A binder for this site on a DUF7736 domain-containing protein has to cover aromatic and aliphatic side chains that lie among charged groups and loop backbone, without stranding polar atoms away from water. The binder here is a nanobody of 118 residues. Every structure is a computer model, and each effect on binding is a prediction from rating such models, not a measurement.

Target sequence: MNWKMTMEQLTQEQAIAFHDSGAWKQMGIRERAVFQMAQDRLCMPFSEFHKACEEVLGRPVYTHEFGMNRDGLQAELEGKAKAPTLEEILAMLPAEKTVVLMHNGE

Starting nanobody: EVQLVESGGGLVQPGGSLRLSCTASGMISIILEMGWYRQAPGNQRELAATIDYDGKTNYADSVKGRFTISRDKNTVYLQMNSLKPEDTAVYYCHLERVLIYRNFSSYWGQGTQVTVSS

Residues are numbered sequentially along each chain, not by an antibody scheme. Each mutant makes one swap in the template, the best nanobody so far.

Ser106Glu, in CDR3, is predicted to bind worse. The serine only grazes the target's Pro94 and Thr98, and with glutamate the model finds no reliable placement for the nanobody. A longer, charged side chain may be hard to fit against this target loop.

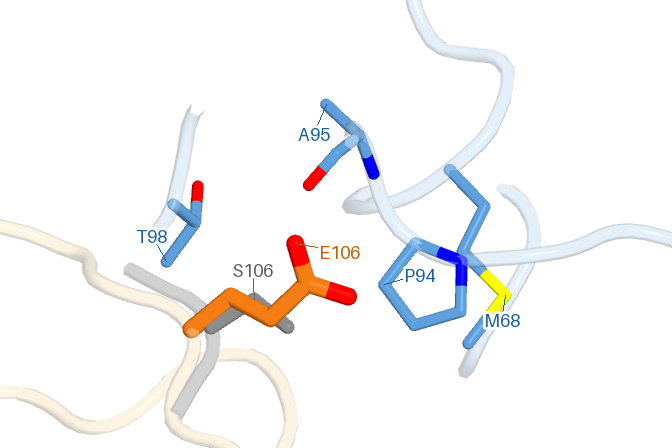
Ser106Glu overlaid on the template's pose near target Met68, Pro94, Ala95 and Thr98, with the old side chain in gray, the new one in orange and target residues in blue. Only one of the repeated predictions is pictured each time, with dashes for its possible hydrogen bonds; only those that persist from model to model count as bonds in the text.

The calculation favors Asn58Ile, in CDR2, and this mutant becomes the template. Both side chains lie against the target's Tyr62, but a branched hydrocarbon is plausibly a better partner for an aromatic ring than an amide is. The nanobody also shifts, bringing its framework Trp108 against target Glu96.

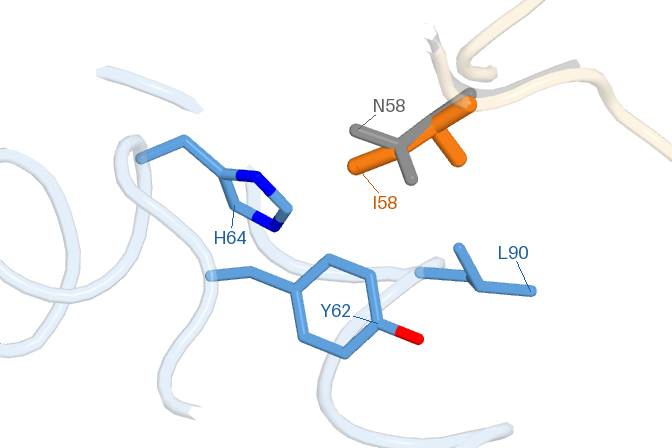
Asn58Ile with target Tyr62, His64 and Leu90.

Asp52His, also in CDR2, is predicted to bind far worse. The aspartate sits against the target's Thr63 and hydrogen-bonds to it, whereas the histidine mutant has no dependable pose. The bulkier ring probably cannot reproduce the geometry of that short polar contact.

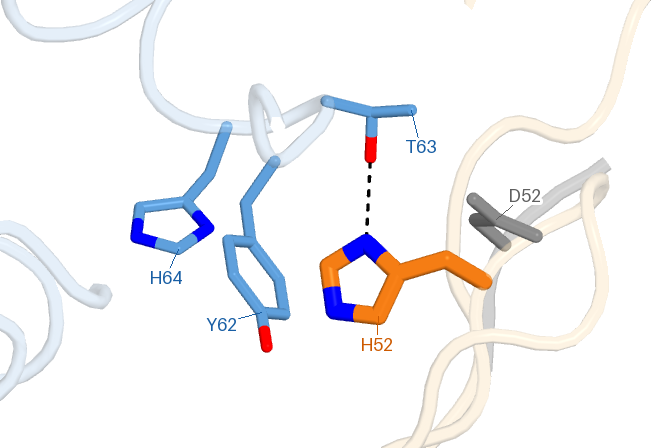
Asp52His with target Tyr62, Thr63 and His64.

Phe104Asp, in CDR3, is strongly disfavored by the calculation. The phenylalanine nestles among the target's Phe46, Phe66 and Arg70, and with aspartate the model cannot settle on a complex. Even with an arginine nearby, a small carboxylate seems a poor substitute for a ring that covers aromatic surface.

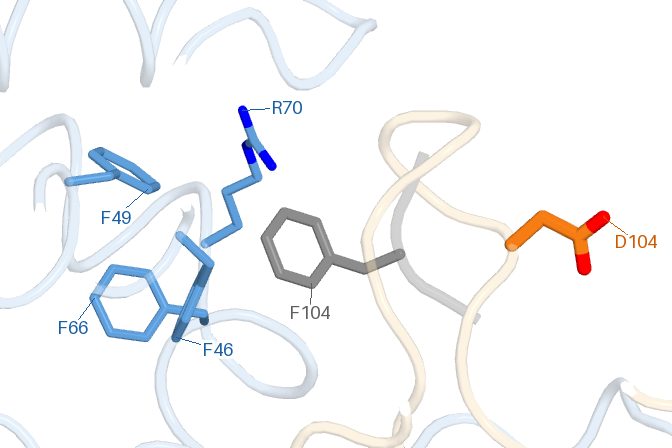
Phe104Asp overlaid on the template's pose, with target Phe46, Phe49, Phe66 and Arg70.

With Glu96Pro, near the base of CDR3, predicted binding is much worse. The nanobody's glutamate only brushes target Gly67, so the lost contact hardly explains why the mutant has no trustworthy pose. Proline removes a backbone NH and restricts the chain, which may distort the loop that follows.

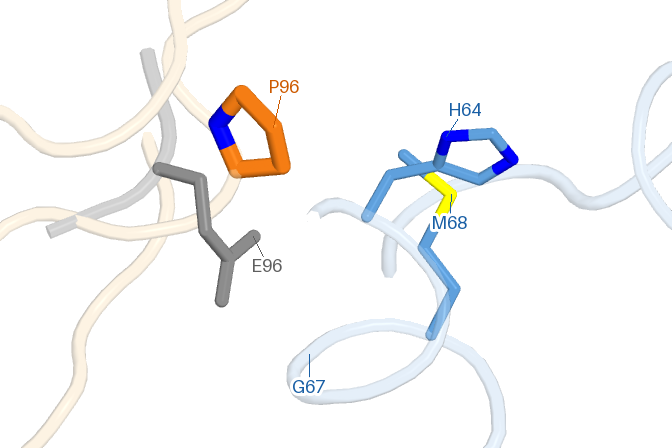
Glu96Pro overlaid on the template's pose, with target His64, Gly67 and Met68.

Asn103Asp, in CDR3, is predicted to bind better and is carried forward. The asparagine rests against the target's Asp40 and shares a backbone hydrogen bond with it, while the aspartate has no lasting contact in this model. The pose changes: the nanobody's Leu47 and Ile58 reach target Leu93, and Phe104 meets Gly67. In exchange, its Tyr37, Val98 and Tyr101 leave target Leu93, Leu42 and Ile16, respectively. The gain may come from this rearrangement, since the new side chain's own contacts do not account for it.

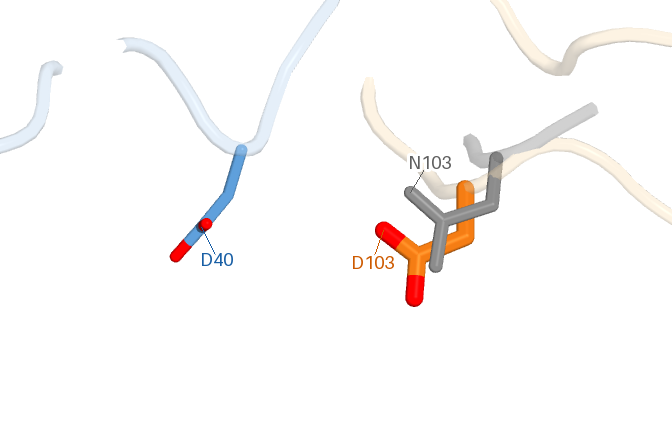
Asn103Asp with target Asp40.

The calculation disfavors Ile30Asp, in CDR1. The isoleucine just reaches the target's Leu42, and the aspartate finds no regular partner. As the nanobody shifts, its Tyr37 and Val98 regain their contacts and Lys56 forms a salt bridge with target Glu54. However, Ile58 leaves target Leu93, and Ile100 loses a backbone hydrogen bond with Leu42. Those losses may outweigh the gains.

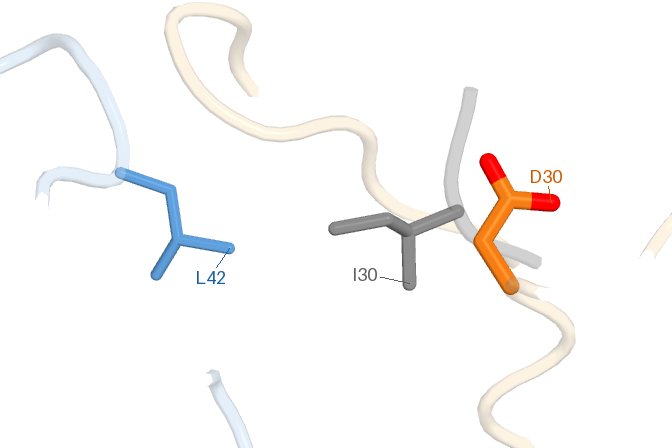
Ile30Asp with target Leu42.

At the same position, Ile30Pro is predicted to bind far worse. Proline likewise gives up the light touch on target Leu42 and holds nothing in its place. Again the pose moves, pairing the nanobody's Lys56 with target Glu54 and parting Ile58 from Leu93. These changes do not explain the size of the drop, which may reflect strain in the CDR1 backbone.

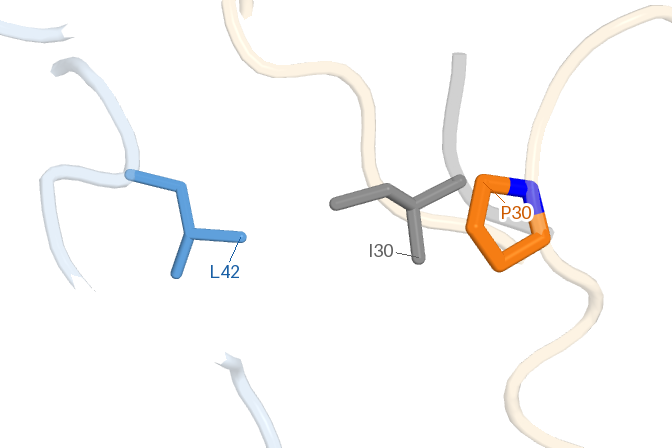
Ile30Pro with target Leu42.

Arg97Ala, in CDR3, is favored by the calculation and joins the template. Neither side chain keeps a contact with the target, so the effect is presumably indirect, perhaps through the way the loop settles without a long cation. In the shifted pose, the nanobody's Glu33 meets target His64, Val98 returns to Leu42, and Tyr37 takes over Leu93 from Leu47 and Ile58. Its Tyr53 lies less closely against target His50.

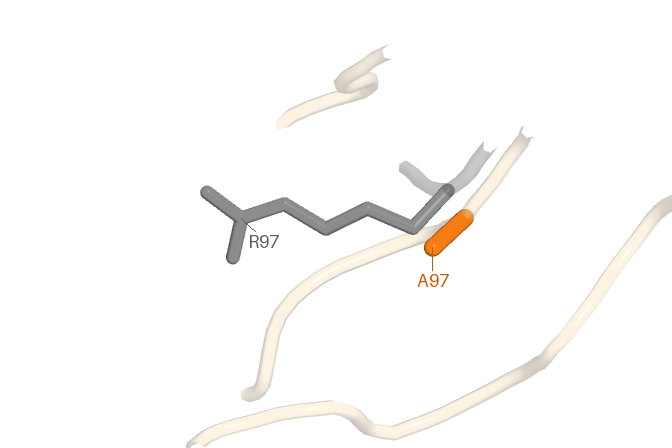
Arg97Ala, with no target residue near enough to be drawn.

Predicted binding is far worse for Arg102Glu, in CDR3. The arginine stretches across the target's Ala15, Ile16, Arg41 and Leu42, and both its side chain and its main chain hydrogen-bond to the Leu42 backbone. Glutamate keeps none of this, probably because it is shorter and its carboxylate cannot donate a hydrogen bond to a carbonyl. The nanobody moves and its Phe104 leaves target Leu42. A new salt bridge from its Asp103 to target Arg70 does not make up the difference.

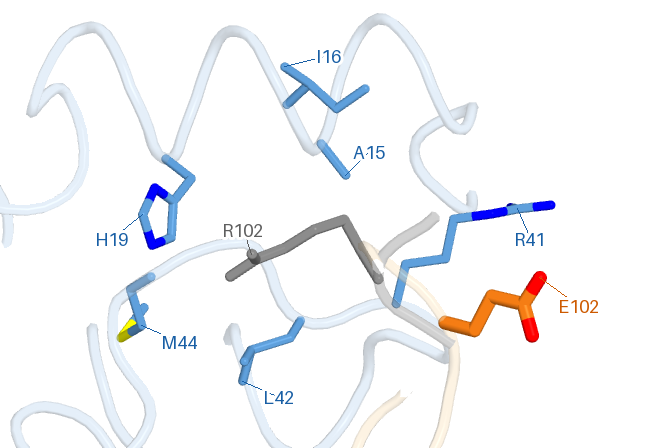
Arg102Glu with target Ala15, Ile16, His19, Arg41, Leu42 and Met44.

Lys56Phe, in CDR2, is predicted to bind worse. Phenylalanine lies against the target's Tyr62 just as lysine does, but the neighboring contacts change. The backbones of the nanobody's Leu32 and Tyr53 gain hydrogen bonds to target Thr63, while Asp52 loses its own. Tyr53 also loses its touch on target Ser47 and its hydrogen bond to His50. The added ring appears to cost more in this polar network than it earns.

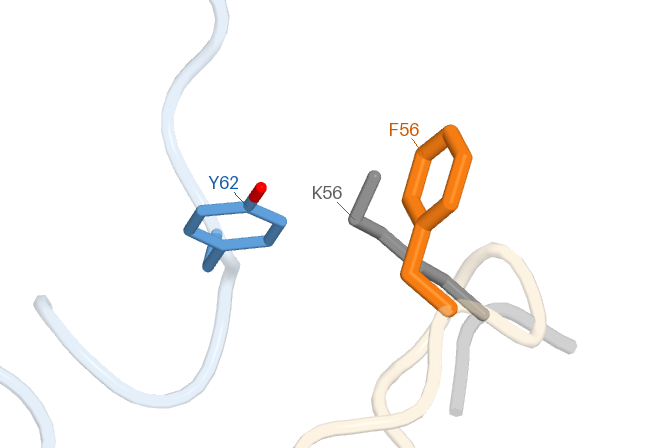
Lys56Phe with target Tyr62.

The calculation strongly disfavors Ser106His. In this template the serine skims the target's Lys97 and Thr98, whereas histidine reaches Met68. The pose shifts, and the nanobody's Arg102 loses contact with target Ala15. Taken with the glutamate mutant, this suggests that position 106 needs to stay small, even when a larger residue finds something to touch.

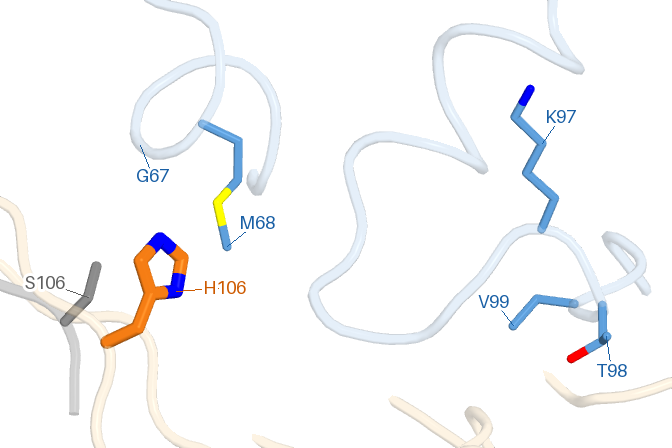
Ser106His with target Gly67, Met68, Lys97, Thr98 and Val99.

Tyr53Phe, in CDR2, is predicted to bind much worse, although it removes only a hydroxyl. The tyrosine contacts the target's Phe46, Ser47 and Thr63 and hydrogen-bonds to His50. Phenylalanine still touches Phe46 and lies against His50, but cannot make that bond. The nanobody slips, loosening its Glu33 from target His64, Tyr37 from Leu93 and Asp52 from Thr63. The hydroxyl therefore seems to help position a much wider area.

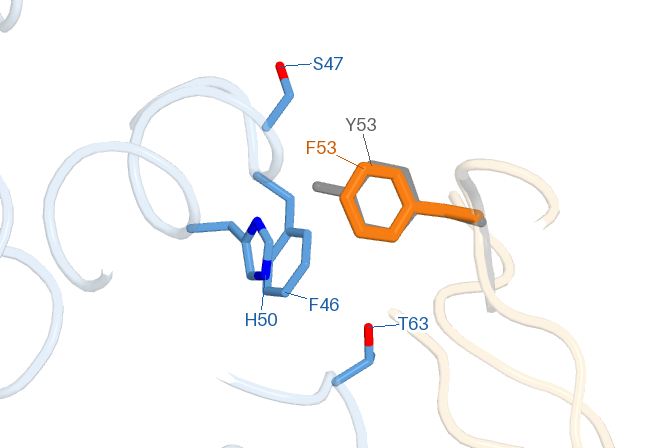
Tyr53Phe with target Phe46, Ser47, His50 and Thr63.

Leu32Lys, in CDR1, is heavily disfavored by the calculation. The leucine leans on the target's Phe46, and the lysine mutant yields no convincing arrangement of the two proteins. A likely cause is the cost of burying a charge at this hydrophobic patch.

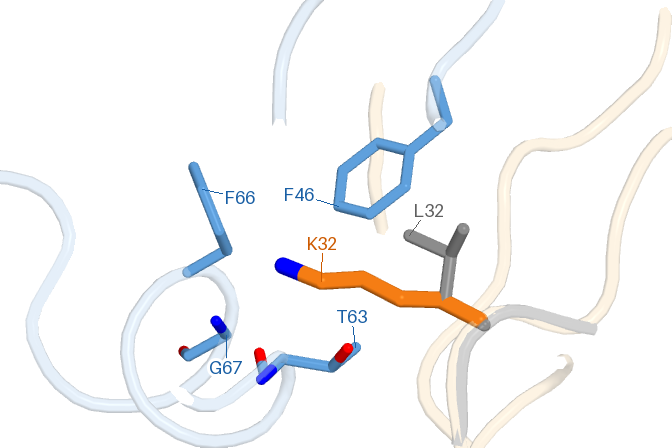
Leu32Lys overlaid on the template's pose, with target Phe46, Thr63, Phe66 and Gly67.

Ile30Ala leaves predicted binding about the same, and the template stays as it is. Alanine drops the marginal contact with target Leu42, while the nanobody's Tyr53 settles against His50. The isoleucine side chain seems to contribute little, so the aspartate and proline mutants probably suffer from what they introduce.

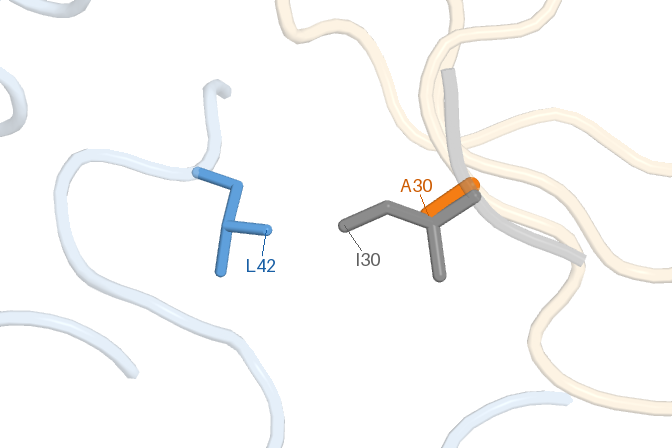
Ile30Ala with target Leu42.

Ile30Glu is predicted to bind better and becomes the template. In place of the glancing contact with target Leu42, glutamate hydrogen-bonds to the backbone of Phe46. The nanobody's Arg102 adds a hydrogen bond to the backbone of target Met44, and Tyr53 gains contact with His50 while leaving Thr63. Glutamate's extra methylene may give it the reach that aspartate lacks, although aspartate was tested in an earlier template.

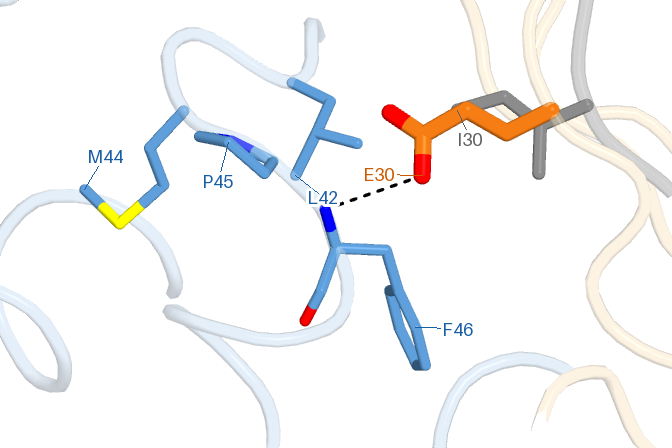
Ile30Glu with target Leu42, Met44, Pro45 and Phe46.

The calculation disfavors Phe104Met. The phenylalanine now lies among the target's Leu42, Phe46, Phe49 and Leu101 and shares a backbone hydrogen bond with Leu101. Methionine keeps Leu42 and touches Phe66 but loses the rest, and the nanobody's Ile58 leaves target Leu90. A flexible hydrophobic chain seems to fill this space less well than a flat ring, though the penalty is milder than that for aspartate in an earlier template.

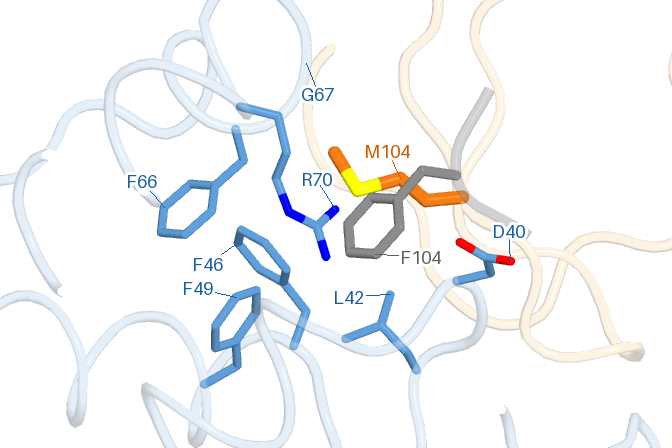
Phe104Met with target Asp40, Leu42, Phe46, Phe49, Phe66, Gly67 and Arg70.

The best design overall carries Ile30Glu, Asn58Ile, Arg97Ala and Asn103Asp. It is predicted to bind far better than the starting nanobody, and its interface is modelled with confidence.

Final nanobody: EVQLVESGGGLVQPGGSLRLSCTASGMISEILEMGWYRQAPGNQRELAATIDYDGKTIYADSVKGRFTISRDKNTVYLQMNSLKPEDTAVYYCHLEAVLIYRDFSSYWGQGTQVTVSS

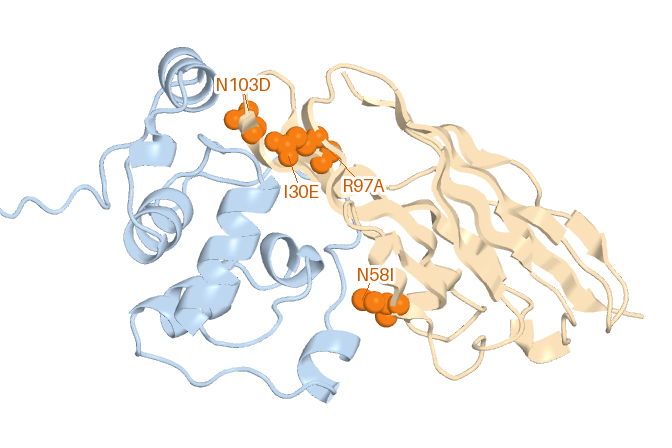
The final complex, with the target in pale blue, the nanobody in pale orange and the side chains that differ from the start as orange spheres.

On this target, the predictions favor a hydrophobic center held in place by well-fitted hydrogen bonds. The patch around target Phe46 wants an aromatic ring at nanobody position 104 and a nonpolar side chain such as leucine at 32. The target backbone from Leu42 to Phe46 is best met by Arg102 and Glu30, while target His50 and Thr63 call for the hydroxyl of Tyr53 and the compact carboxylate of Asp52. Beside target Tyr62, isoleucine is preferred to asparagine at 58, but lysine to phenylalanine at 56.

Alanine is favored at nanobody position 97, apparently indirectly, and so is aspartate at 103, which forms a salt bridge with target Arg41 in the final model. Position 106 does best as a small serine, whose backbone pairs with target Val99. Framework Tyr37 and Trp108, never swapped, cover the target loop from Leu93 to Lys97.

The predictions argue against charge at nanobody positions 32 and 104, charge reversal at 102, extra bulk at 52 and 106, proline at 30 and 96, and loss of the hydroxyl at 53. They also warn that a new contact or salt bridge is worth little if the contacts around it loosen.